# Side-chain substitutions in a minibinder against a metal dependent phosphohydrolase

The target is a bacterial metal dependent phosphohydrolase, or possibly one domain of it.

Target sequence: MELSDRFSEALVFAEKLHRQQSRKGSGTPYVAHLLGVASTVLEAGGNEDEAIAALLHDAVEDQGGLATRDLIQEKFGDRVTEIVMGCSDSVEGEIKLPWRERKVAYLDHLKTAPKSVRLVSMADKLYNLQSIVRDYRLVGEDLWSRFRGKKDGTLWYYQELSKIFDPEHPLTQEFKRAIATLDTLISTKSP

Starting binder sequence: QFFKLSERTPASLLLIALRRLLDALRRAADPGVARNFKRALKEIVESYGDQFNADNREYFDLIF

Co-folded model of the target and the binder:
């Protein structure tokens, strides 16, 4: 896979969009999440469009909705735009379904999504799950207040994701190991 | 990581993500493209420098 200066342009664009955004709870600059997801895609053998989409995967959902989609299409082309839209379970500025219904719809969408969408979505969800494991070690059950699904909804969602992704993919194997780690941590902390 | 960012602060997590991406880029891009990306990334991450403790600053300086 060969990266070009398009990747640098995508990084600058993504950082500007998310500059005032932080990871809930930790206060970590949002760009760290984007770097992590892009790294995961590249390490899994993803191409430039997939790596750019990893940097931009939350842009439409979190920052400017369909106007941002149009900018992404103009700057980075149709393939990147298609992947970003496939990774979004909502569009900023549009009416959202309740949390559980959005997640059910997204899970159904992933079952038939193109490989590039599945790769970038998997990288994003793996990064988020690994962050949950890390933060559970630090704050225990206080973690769950950070998530709209709370404990039970969040655990349900990640369990369902693990059933949808290709079981032979190395990232899916990492995902299942992270779920097992989290389950063990919860079991040892719950009296 | 043998440098051990001993705290899981926001800045430490950013620097870990930075290092990971630069390692991936060394394998995925020619040196000129990688150098341009590294420069852009340095400017972005340094803009969060107000959050760096002494270990964070040392780690950042060793990367760049």
């Amino acid at each position: 896979m060969e990266l070009s200066d398009r990747f640098s342009e995508a990084l600058v664009f993504a950082e500007k969009l998310h500059r005032q955004q932080s990871r809930k709870g930790s206060g970590t600059p949002y760009v760290a999440h984007l770097l992590g997801v892009a790294s995961t895609v590249l390490e899994a053998g993803g191409n430039e469009d997939e790596a750019i989409a990893a940097l931009l995967h939350d842009a439409v959902e979190d920052q400017g909705g369909l106007a941002t989609r149009d900018l992404i299409q103009e700057k980075f082309g149709d393939r990147v735009t298609e992947i970003v839209m496939g990774c979004s379970d909502s569009v900023e500025g549009e009416i959202k379904l309740p949390w559980r219904e959005r997640k059910v719809a997204y899970l159904d969408h992933l079952k038939t999504a193109p490989k590039s969408v599945r790769l970038v979505s998997m990288a994003d969800k793996l990064y988020n799950l690994q962050s949950i494991v890390r933060d559970y070690r630090l704050v225990g059950e206080d973690l769950w207040s950070r998530f709209r699904g709370k404990k039970d909804g969040t655990l349900w969602y990640y369990q369902e994701l693990s059933k949808i992704f290709d079981p032979e993919h190395p990232l899916t194997q990492e995902f299942k190991r992270a779920i097992a780690t989290l389950d063990t941590l919860i079991s040892t902390k719950s009296p | 990581q043998f440098f051990k960012l001993s705290e899981r602060t926001p800045a430490s997590l950013l620097l870990i993500a930075l290092r990971r991406l630069l390692d991936a880029l060394r394998r995925a891009a020619d040196p000129g493209v990688a150098r341009n990306f590294k420069r852009a990334l340095k400017e972005i991450v340094e803009s969060y420098g107000d959050q760096f403790n002494a270990d964070n600053r040392e780690y950042f300086d060793l990367i760049f």

All structures and binding effects described here come from computation, and none has been measured.

## Helix 2 beside target E15

Trial 1 makes the substitution Y48W in helix 2 of the starting binder. Judged against this incumbent, meaning the best design so far, the variant's predicted hold on the target is far looser. Binder Y48 hydrogen bonds to target E15 and rests against target P29 and V31. Tryptophan keeps the hydrogen bond and the V31 contact but leaves P29, and the binder shifts on the target. The larger ring probably fits only by displacing its surroundings.

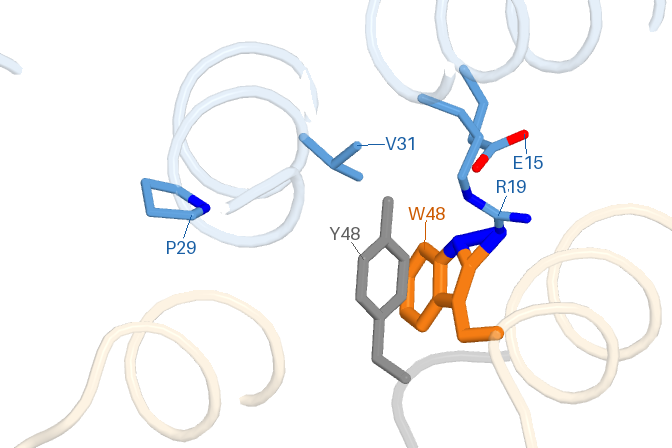
Y48W is shown with the old side chain in gray, the new one in orange, and target E15, R19, P29 and V31 in blue. Throughout, dashed lines are the polar contacts of just the one model drawn; the text goes by what most predictions agree on, which may be fewer bonds.

In trial 2, Y48I is predicted to render the binder far less sticky toward the target than the incumbent. Isoleucine touches target P29 but loses V31 and has no group to bond with E15. Taken together, the two substitutions suggest that tyrosine combines the shape and the hydrogen bond donor this site needs.

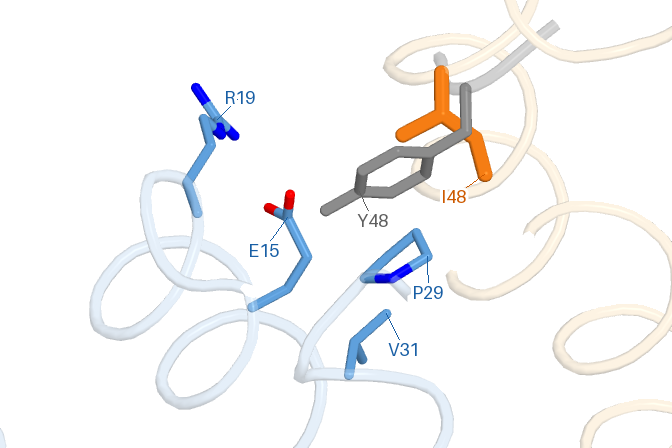
Y48I is shown with target E15, R19, P29 and V31.

## The leucines facing target L35

Consider L21N, in helix 1. Relative to the incumbent, predicted affinity is lowered. Binder L21 lies against target F7, L35 and S39, with a backbone hydrogen bond to S39. Asparagine still meets L35 and S39 but gives up F7 and that bond. A shorter, polar amide is presumably a poor cover for this largely hydrophobic surface.

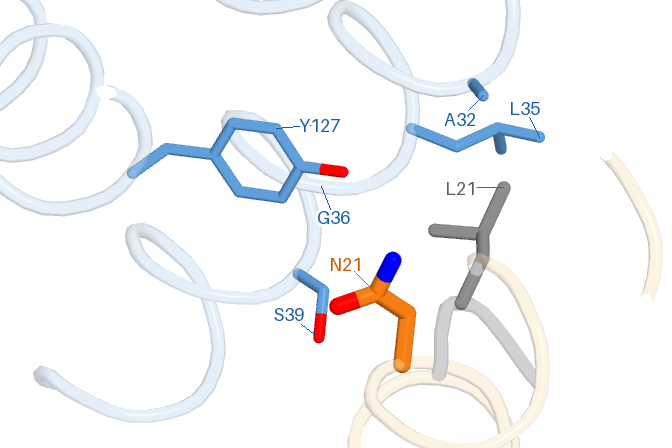
L21N is shown with target A32, L35, G36, S39 and Y127, with the old binder laid onto the new pose.

Trial 4 makes L41I in helix 2, and the modelled hold is looser than the incumbent's. Binder L41 reaches target L11 and L35, whereas isoleucine makes no consistent contact with the target. The two residues are isomers, but isoleucine branches closer to the backbone, which may put its bulk out of reach of this patch.

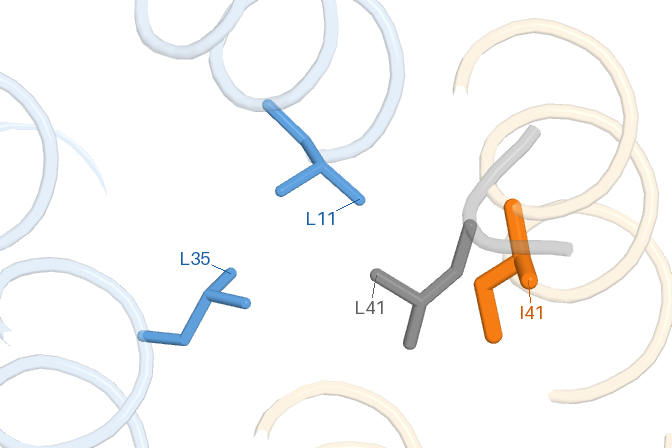
L41I is shown with target L11 and L35.

## The loop before helix 1 and the face of helix 2

In trial 5, the loop substitution R8L leaves the binder about as sticky as the incumbent in the prediction. Both side chains lean on target R134, and the variant adds a contact between binder L5 and target R137. Removing a positive charge beside an arginine might relieve repulsion, but no benefit appears, and R8 stays.

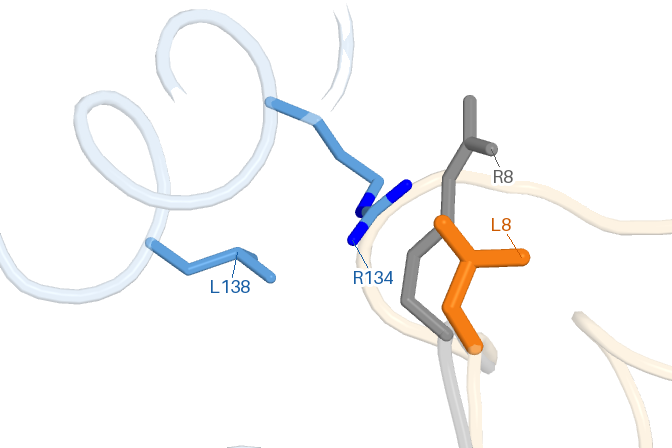
R8L is shown with target R134 and L138.

Consider I44Y, in helix 2. Computed affinity falls far below the incumbent's. Binder I44 sits against target L11 and E15, and tyrosine trades L11 for target V31. The binder's neighbors a turn to either side also suffer: L41 loses target L35, and Y48 loses its hydrogen bond to target E15. The bulky ring seems to disrupt this face of the helix.

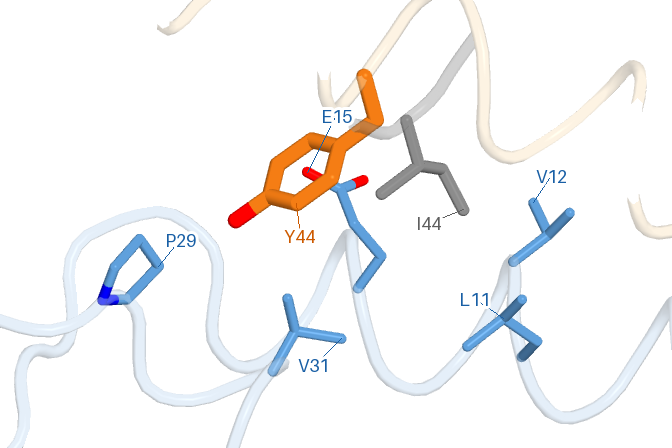
I44Y is shown with target L11, V12, E15, P29 and V31.

Judged against the incumbent, the I44N variant's predicted hold is far looser. The binder cannot be placed on the target with confidence, so there are no new contacts to interpret. One plausible reading is that a polar amide cannot replace isoleucine's hydrophobic contact with target L11.

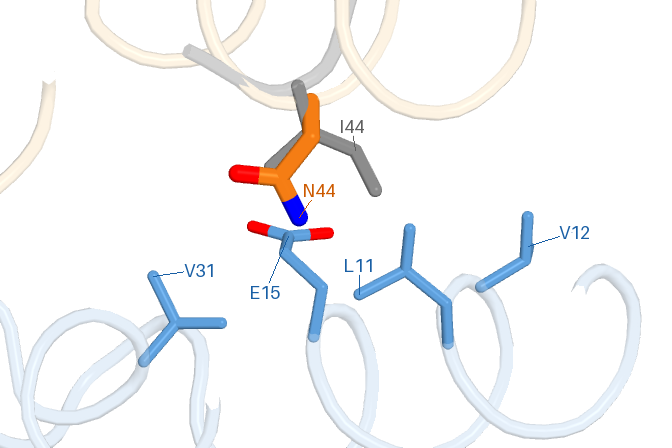
I44N is shown with target L11, V12, E15 and V31.

## Along helix 1

In trial 8, L14M is expected to make the binder less sticky than the incumbent. Binder L14 touches target A32, and the longer methionine also reaches target P29 and V31. Meanwhile, binder A17 loses target L35. The extra reach may come at the expense of the fit one turn along the helix.

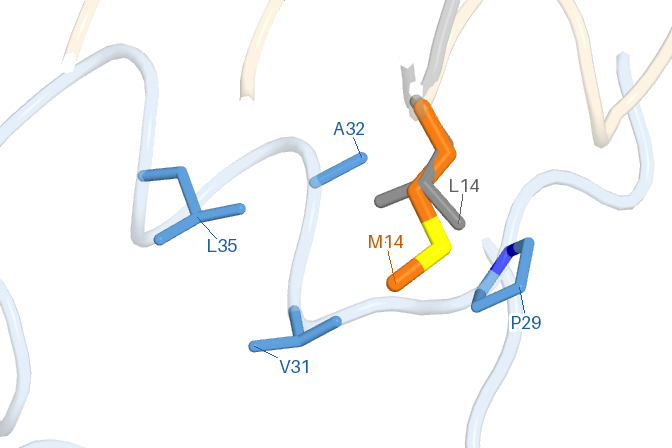
L14M is shown with target P29, V31, A32 and L35.

Consider L14F. Relative to the incumbent, predicted affinity is lowered. Like methionine, phenylalanine spreads over target P29, V31 and A32 while binder A17 parts from target L35. At the far end of the helix, binder A28 also loses its backbone hydrogen bond to target L3. A side chain can touch more of the target without improving the design as a whole.

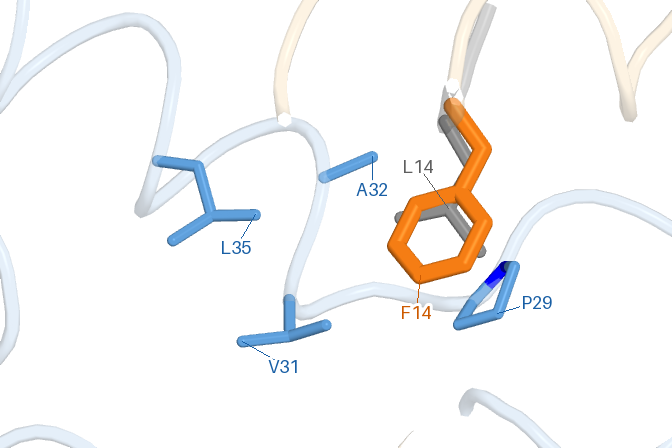
L14F is shown with target P29, V31, A32 and L35.

Trial 10 makes R20L, and the computed hold is looser than the incumbent's. Binder R20 lies along target S39 and E43, hydrogen bonds to target T40 and forms a salt bridge with E43. Leucine offers only a backbone hydrogen bond to S39. Binder R27 takes up a salt bridge with target E43, but this apparently does not replace what the long, charged side chain supplies at position 20.

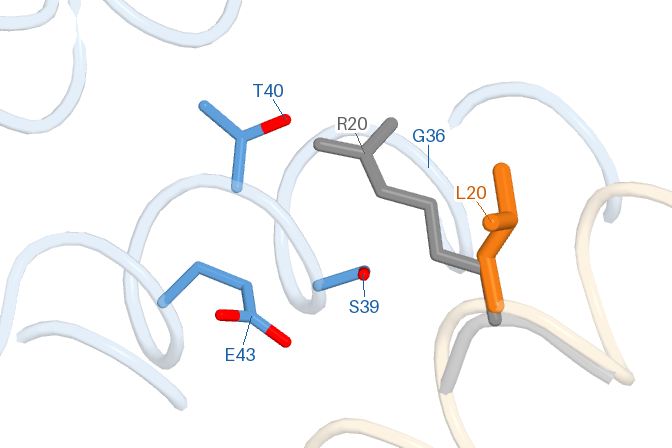
R20L is shown with target G36, S39, T40 and E43.

In trial 11, L25V is predicted to render the binder far stickier than the incumbent. Binder L25 contacts target F7, and valine keeps that contact while adding target L3. The shorter side chain may let this end of the helix settle against both hydrophobic residues, although the contact change is modest for so large an effect. The L25V variant becomes the incumbent.

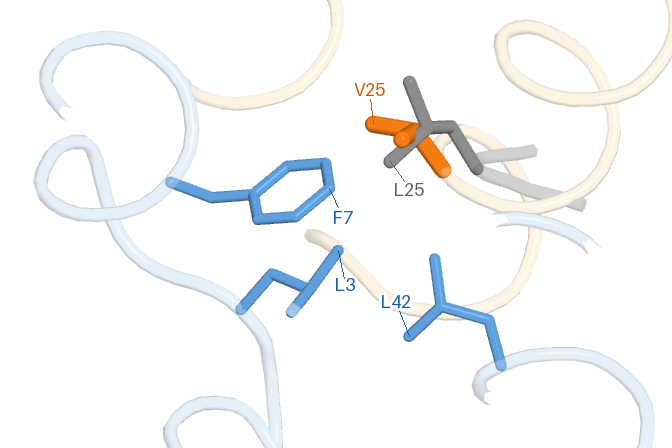
L25V is shown with target L3, F7 and L42.

## Around target L11 and L35

Consider I44V, made with V25 in place. Relative to the incumbent, predicted affinity is essentially neither raised nor lowered. Here binder I44 touches target L11, V12 and E15, and valine loses only V12. A compact hydrophobic side chain that still meets L11 appears sufficient, which fits the results for tyrosine and asparagine. The incumbent keeps I44.

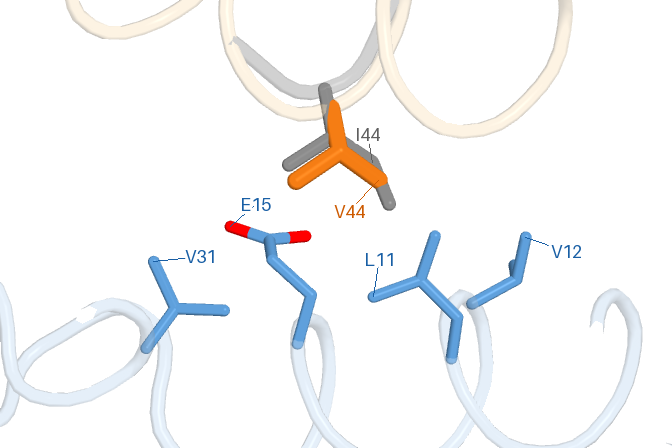
I44V is shown with target L11, V12, E15 and V31.

Judged against the incumbent, the L18A variant's modelled hold is firmer. This helix 1 position only grazes target L35, whether it holds leucine or alanine, and elsewhere binder I44 loses target V12. The contacts do not explain the gain. L18A is carried forward with L25V in the new incumbent.

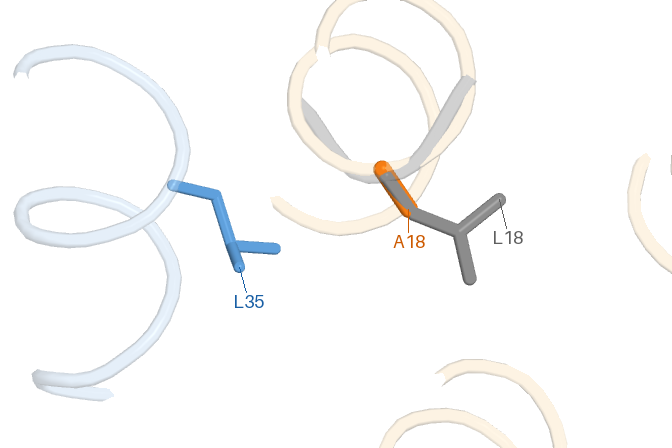
L18A is shown with target L35.

## From the loop across both helices

In trial 14, R8L is made alongside A18 and V25, and it leaves predicted stickiness about level with the incumbent's. Binder R8 now rests on target L138, while leucine turns to target R134. With a similar outcome in both backgrounds, this loop position seems indifferent to the exchange, and R8 is retained.

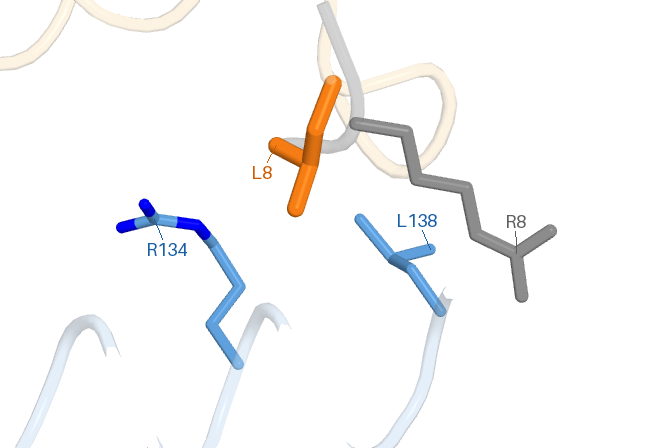
R8L is shown with target R134 and L138.

Consider L14E, in helix 1. Relative to the incumbent, expected affinity is lowered. Glutamate keeps leucine's contact with target A32 and adds a hydrogen bond to target T28, but binder P10 comes away from target G27 and T28. The new bond may not repay that loss and the cost of partly shielding a charge from water. As with methionine and phenylalanine, a local gain accompanies a loss nearby, and L14 stays.

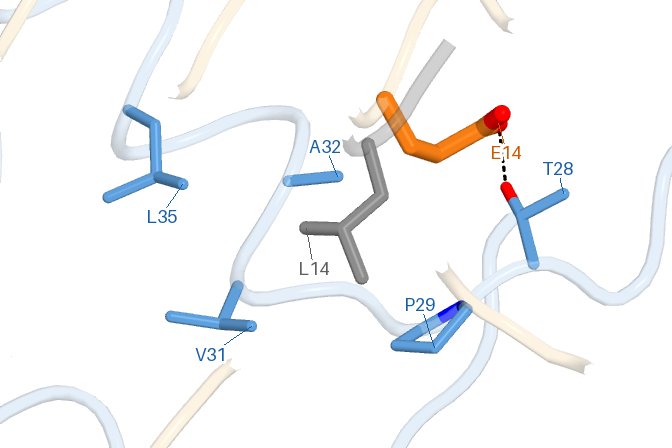
L14E is shown with target T28, P29, V31, A32 and L35.

Trial 16 makes I44V with both A18 and V25 present, and the predicted hold is about as firm as the incumbent's. Isoleucine and valine each contact target L11 and E15, so isoleucine's extra carbon seems to contribute little. The substitution is not carried forward.

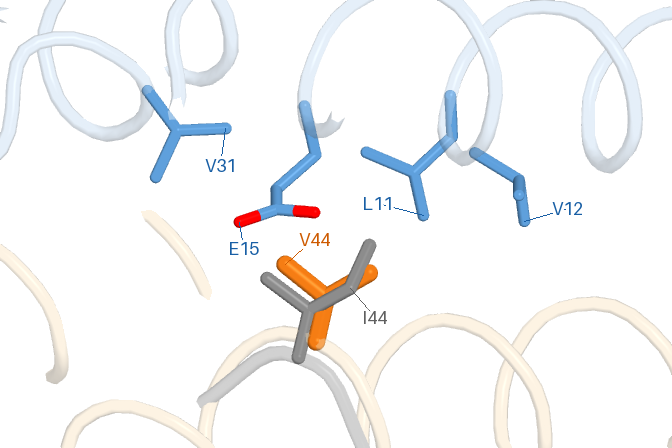
I44V is shown with target L11, V12, E15 and V31.

## The whole interface

The best design of the series carries L18A and L25V, and its predicted binding is far stronger than that of the starting binder.

Final binder sequence: QFFKLSERTPASLLLIAARRLLDAVRRAADPGVARNFKRALKEIVESYGDQFNADNREYFDLIF

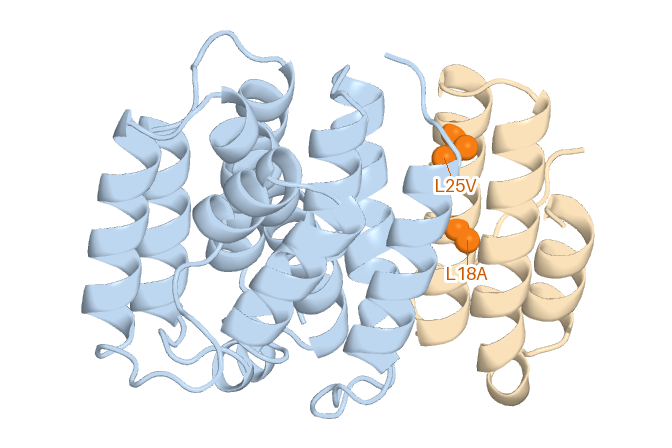
The final complex is shown with the target in pale blue, the binder in pale orange, and the side chains from L18A and L25V as orange spheres.

The predictions favor a binder whose two helices present closely fitted hydrophobic side chains. In helix 1, that means leucine at 14 against target A32, leucine at 21 against target F7 and L35, and valine at 25 against target L3 and F7, with alanine preferred to leucine at 18. In helix 2, it means leucine at 41 against target L11 and L35, and isoleucine or valine at 44. Binder F37 also lies on target F7, S8 and L11, though no trial tests it.

The predictions also favor two polar anchors on the binder: arginine at 20 for target T40 and E43, and tyrosine at 48 for target E15 and the adjoining P29 and V31. Loop position 8 accepts arginine or leucine. On this evidence, avoid asparagine at 21 or 44, tyrosine at 44, isoleucine at 41 or 48, tryptophan at 48, leucine at 20, and methionine, phenylalanine or glutamate at 14.